# Side-chain replacements in a cytochrome P450 minibinder

The target is a cytochrome P450 from Actinomycetes.

Target sequence: MTEETRLYLAAHPFAYPLIRLIARLGPVVRVPGVGVVVNDAAVARRVLMDPRFRKDGPGSPGDLWTPVLGPSVLLNMEGAAHATLRAKLAPLFTPSSVSALVTDVLAQPLKELSARLERGESVDLVHHMRLMAGAVICRVIGLGEISAGRALALFAEGERVASMVSLRTRRLNPRQVAIAREVLDGIGDIASAAYRAEDPSTVMGRMRALGLSEAEARGAAGAFFLTGTETVATFVPRLIALLHDHGAGRGIDLDLAIEEAMRVTTPTPVMLRSVAEPAHVGGAPVRPGDRVLIATHNCARAYGPFDLSRRHPPELRRLWFGAGAHFCLGYPLALAEIRAVASVLLRHDLRIVGRRAARGVLIPTYEHLWIRAA

Starting binder sequence: SKEERKKRYEEVAEEFKEAFKELIKIFKRYMKLNKKGTVTPELDKELLDIFEKAKRLNKEANKEYEKAFD

Every structure and change in binding described here is computed, not measured.

## Round 1: Lys55Asn + Tyr65Glu

A colleague expects Lys55Asn + Tyr65Glu to weaken the starting design's binding. Do the predictions agree?

Result: Yes, predicted binding weakens, and the start remains the incumbent, the best design so far. Originally, Lys55 touches target Leu25, while Tyr65 hydrogen-bonds to target His280 and lies against Gly283 through Pro285. The variant cannot be placed reliably, so its contacts offer no explanation.

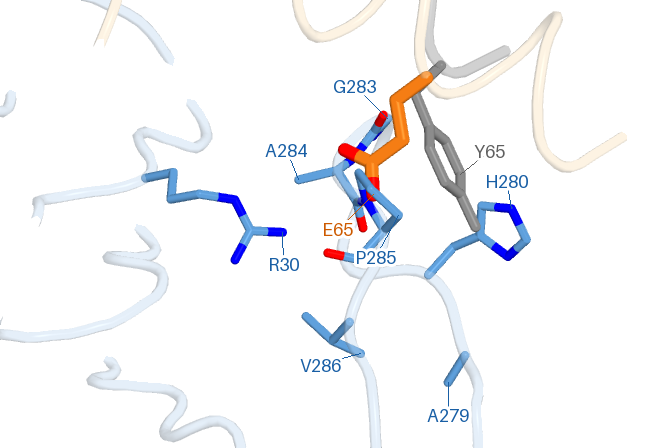
Tyr65Glu, overlaid on the earlier pose, with the old side chain gray, the new one orange, and target residues including His280 and Pro285 blue. The close-ups each come from a single predicted structure, whose polar contacts are dashed; the description keeps to bonds found in a majority of the models.

## Round 2: Asp70Phe

What would you expect Asp70Phe to do to binding, if anything?

Result: It greatly strengthens predicted binding, and the variant becomes the incumbent. Asp70, at the binder's tail, has no stable partner, whereas phenylalanine nestles against target Pro278, His280, Pro285 and Val286. The ring probably suits this largely nonpolar patch better than a charge does. Binder Tyr65 also gains a hydrogen bond to target Arg287.

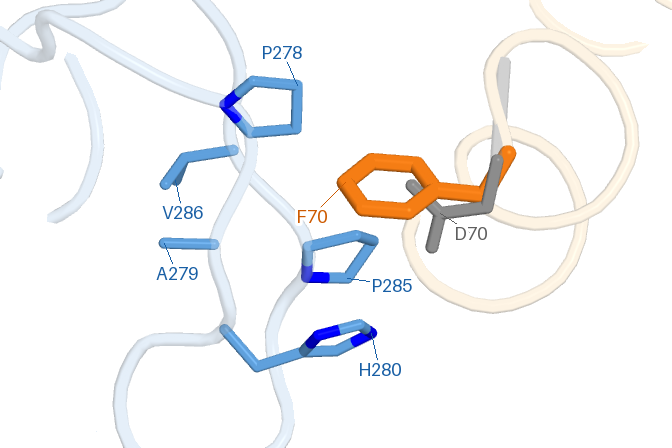
Asp70Phe in the new pose, beside target Pro278, His280, Pro285 and Val286.

## Round 3: Asn62Tyr + Glu66Asn

If Asn62Tyr + Glu66Asn were the only differences from the incumbent, would modelled binding stay the same?

Result: No, it falls sharply, so both are discarded. On the binder's second helix, Asn62 and Glu66 hydrogen-bond to target Arg30 and His280, respectively. Tyr62 instead rests on target Gly283 and Ala284, and Asn66 only grazes Gly283. The lost bonds may matter, but neither replacement is isolated.

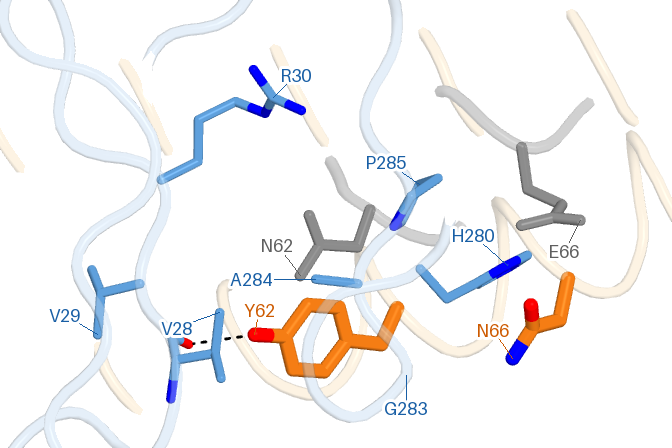
Asn62Tyr + Glu66Asn near target Arg30, His280 and Gly283.

## Round 4: Tyr65Trp

Does Tyr65Trp improve predicted binding, or is it a liability?

Result: It is a large liability, and Tyr65 stays. Tyrosine hydrogen-bonds to target Arg287 and Asp290; tryptophan makes neither bond and lies against target His280, Gly283 and Pro285. A bulkier ring without the hydroxyl seems poorly matched to those polar partners.

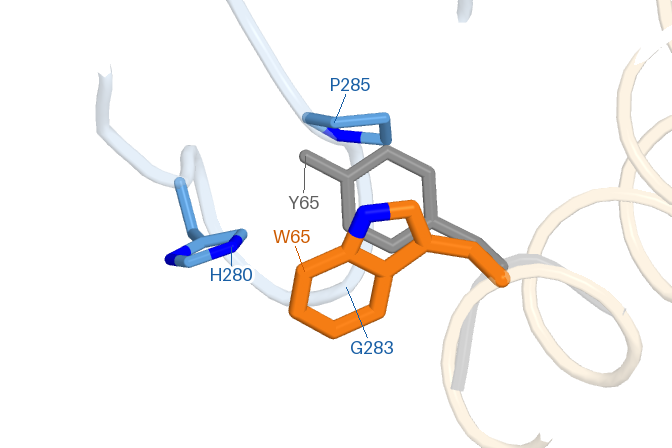
Tyr65Trp in the new pose, beside target His280, Gly283 and Pro285.

## Round 5: Leu48Glu + Phe51Met

Does Leu48Glu + Phe51Met damage computed binding?

Result: It doesn't; computed binding improves, and both replacements join the incumbent. On the second helix, Met51 meets target Leu21, Arg24 and Leu25 just as phenylalanine does, while neither residue at position 48 holds a steady contact. Methionine's flexibility or a negative charge near target Arg24 might help, but the credit cannot be divided.

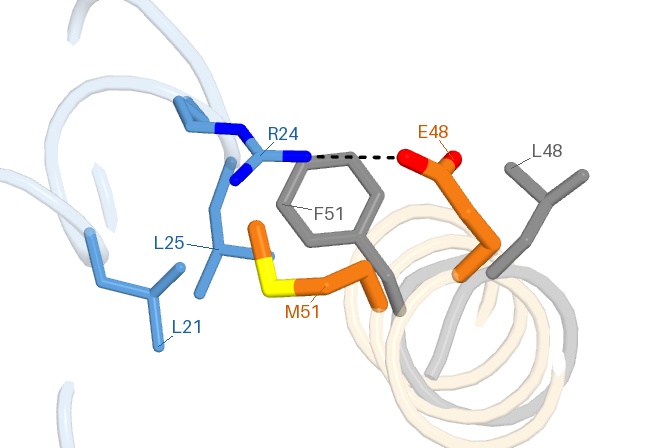
Leu48Glu + Phe51Met near target Leu21, Arg24 and Leu25.

## Round 6: Lys55Val

True or false: Lys55Val costs the binder some predicted binding?

Result: False; it stays about level, and the incumbent stands. Both side chains touch target Leu25, suggesting that lysine contributes through its hydrocarbon stem, which valine can mimic.

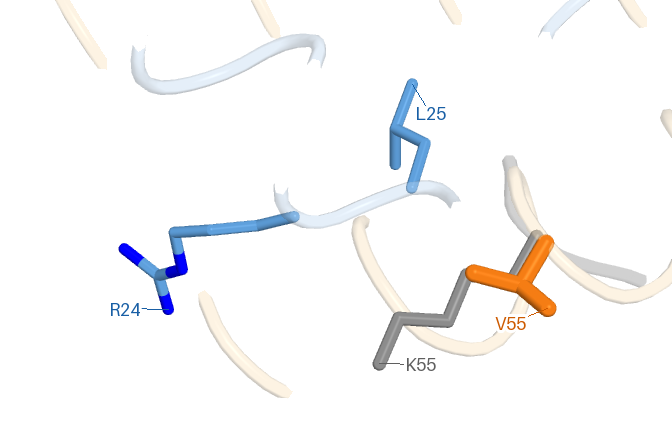
Lys55Val beside target Arg24 and Leu25.

## Round 7: Asn58Gln + Tyr65Asn

Is Asn58Gln + Tyr65Asn predicted to bind more poorly than the incumbent, as a colleague suspects?

Result: No, predicted binding is comparable, and neither is adopted. Gln58 still touches target Val29 but loses the hydrogen bond to Arg30's backbone. Asn65 covers less of the target than tyrosine, yet still meets Pro285 and hydrogen-bonds to Arg287. That bond, absent with tryptophan, may help explain the tolerance.

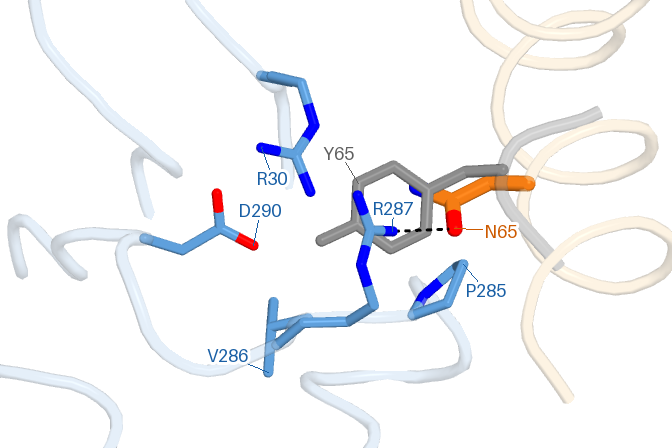
Tyr65Asn near target Pro285, Arg287 and Asp290.

## Round 8: Phe20Met

What effect on binding would you expect from Phe20Met?

Result: Little change is predicted, so Phe20 stays. This first-helix ring touches target Ile22, Val31 and Pro32, while methionine reaches target Leu25 instead. One set of hydrophobic contacts apparently substitutes for another.

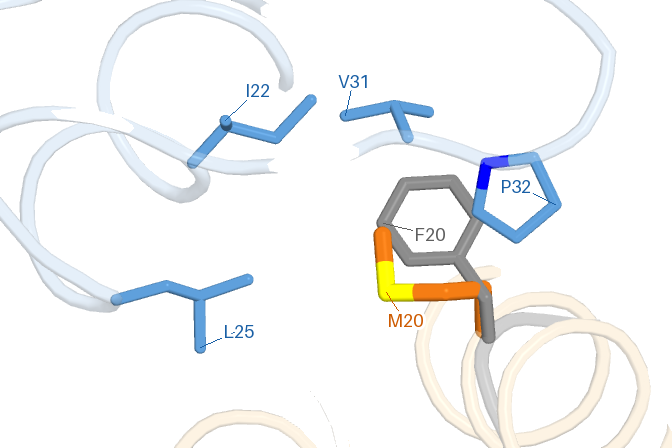
Phe20Met among target Ile22, Leu25, Val31 and Pro32.

## Round 9: Glu66Trp

With Glu66Trp as the only change, would computed binding remain the same?

Result: No, it decreases, and the incumbent holds. Glutamate lies against target His280 and hydrogen-bonds to it; tryptophan leaves it for target Gly283. As with Asn66 in round 3, losing the histidine partner is a plausible cause.

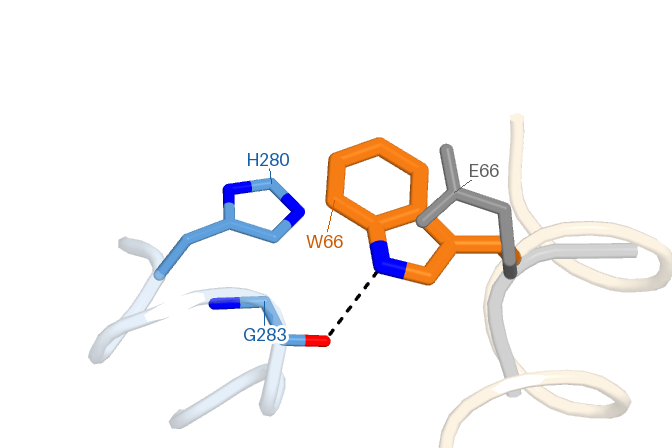
Glu66Trp in the new pose, beside target His280 and Gly283.

## Round 10: Asn62Arg

Does Asn62Arg help or hinder modelled binding?

Result: Neither; it is roughly neutral and is not kept. Asparagine's hydrogen bond to target Arg30 gives way to one with the backbone of target Gly282, plus contact with Pro27. The new interactions may offset the loss.

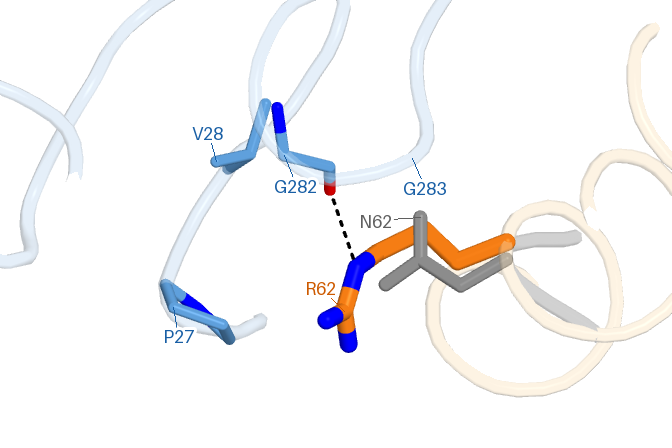
Asn62Arg in the new pose, near target Pro27 and Gly282.

## Round 11: Lys55Tyr + Phe69Ala

In your assessment, does Lys55Tyr + Phe69Ala harm predicted binding?

Result: It does; predicted binding suffers, and both are dropped. Binder position 55 still touches target Leu25, and position 69 still touches target Arg287, so the partners alone do not explain the decline. Alanine may cover less of the arginine, or tyrosine may fit awkwardly.

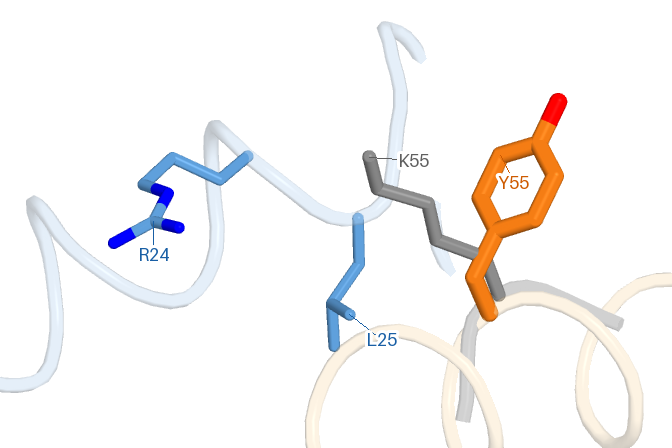
Lys55Tyr beside target Arg24 and Leu25.

## Round 12: Lys17Ala

True or false: Lys17Ala sacrifices some computed binding?

Result: False; computed binding is retained, and the incumbent is unchanged. Alanine keeps this first-helix position's contact with target Pro32, so lysine's length and charge appear dispensable.

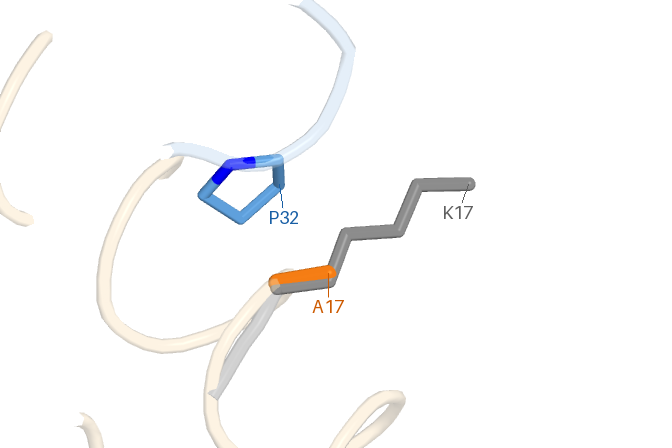
Lys17Ala beside target Pro32.

## Round 13: Met51Ile

A colleague thinks Met51Ile lowers modelled binding. Do you agree?

Result: No, modelled binding is similar, and Met51 remains. Isoleucine keeps target Leu21 and Arg24 but loses Leu25. Binder Phe20 and Leu23 pick up that leucine, perhaps compensating.

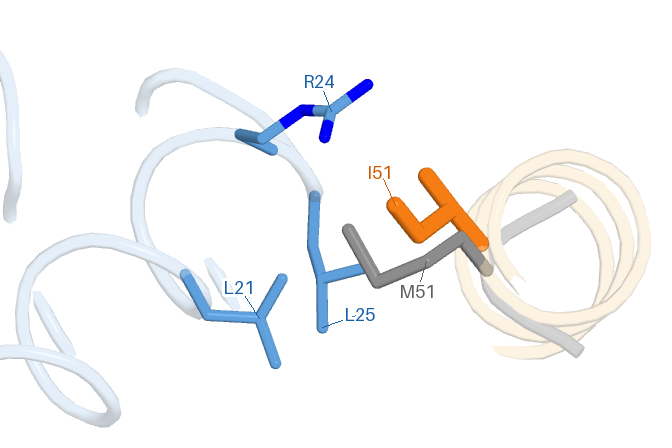
Met51Ile near target Leu21, Arg24 and Leu25.

## Round 14: Lys55Ile

How would you expect Lys55Ile to affect binding strength?

Result: The predicted strength hardly moves, so Lys55 stays. Like valine, isoleucine preserves the contact with target Leu25, again suggesting that aliphatic carbon suffices.

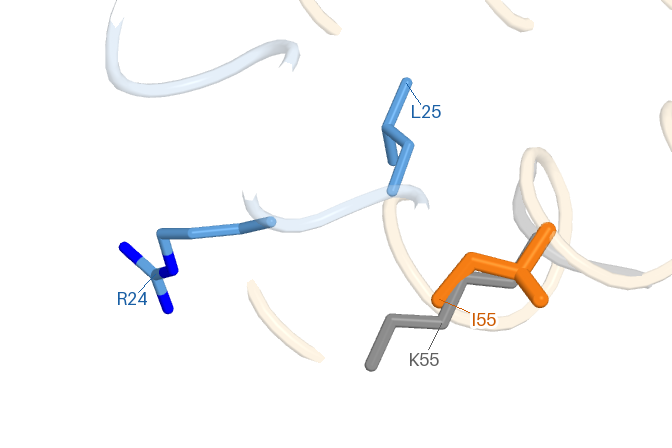
Lys55Ile beside target Arg24 and Leu25.

## Round 15: Phe16Asn

If Phe16Asn were the only difference, would predicted binding be unchanged?

Result: No, it increases, and the variant becomes the incumbent. On the first helix, phenylalanine leans on target Arg30 and Pro32, whereas asparagine hydrogen-bonds to Arg30's backbone. A small amide probably suits this strand's available backbone better. Binder Phe20 also trades target Ile22 for Leu25, and binder Ile24 gains target Leu18.

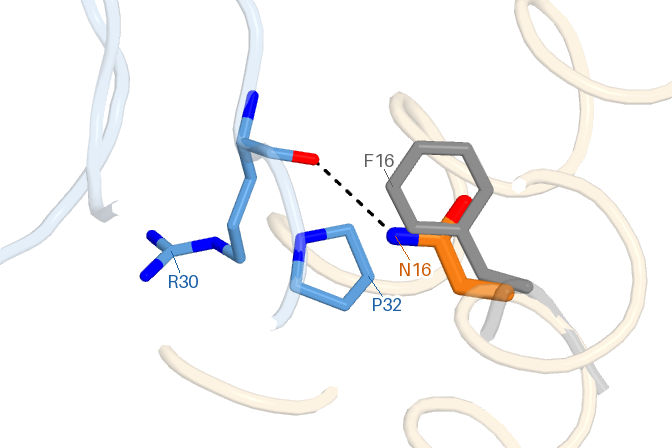
Phe16Asn beside target Arg30 and Pro32.

## The best design

The best design carries Phe16Asn + Leu48Glu + Phe51Met + Asp70Phe and is predicted to bind far better than the start. Its confidently modelled interface includes a salt bridge between binder Glu48 and target Arg24.

Final sequence: SKEERKKRYEEVAEENKEAFKELIKIFKRYMKLNKKGTVTPELDKELEDIMEKAKRLNKEANKEYEKAFF

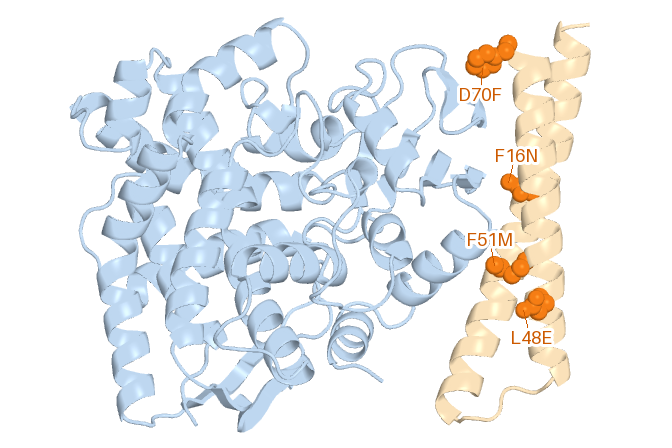
The whole complex, with the target pale blue, the binder pale orange and the replaced side chains as orange spheres.

## What this target wants from a binder

The predictions favor phenylalanine over aspartate at binder position 70, against target Pro278, His280, Pro285 and Val286, and asparagine at 16, bonded to the backbone of target Arg30. Glu48 and Met51 are favored as a pair.

Hydrophobic binder residues 20, 23, 24, 27, 31 and 51 cover target Phe14, Pro17, Leu18, Leu21 and Leu25, though only 20 and 51 are varied here. Polar partners appear to matter elsewhere: binder Tyr65 reaches target Arg287 and Asp290, and binder Glu66 reaches target His280. The binder tolerates alanine at 17, methionine at 20, isoleucine at 51, valine or isoleucine at 55, and arginine at 62.

The predictions argue against tryptophan at 65 or 66, where added bulk comes with lost hydrogen bonds. They also disfavor Lys55Asn + Tyr65Glu, Asn62Tyr + Glu66Asn and Lys55Tyr + Phe69Ala, without singling out either member of any pair.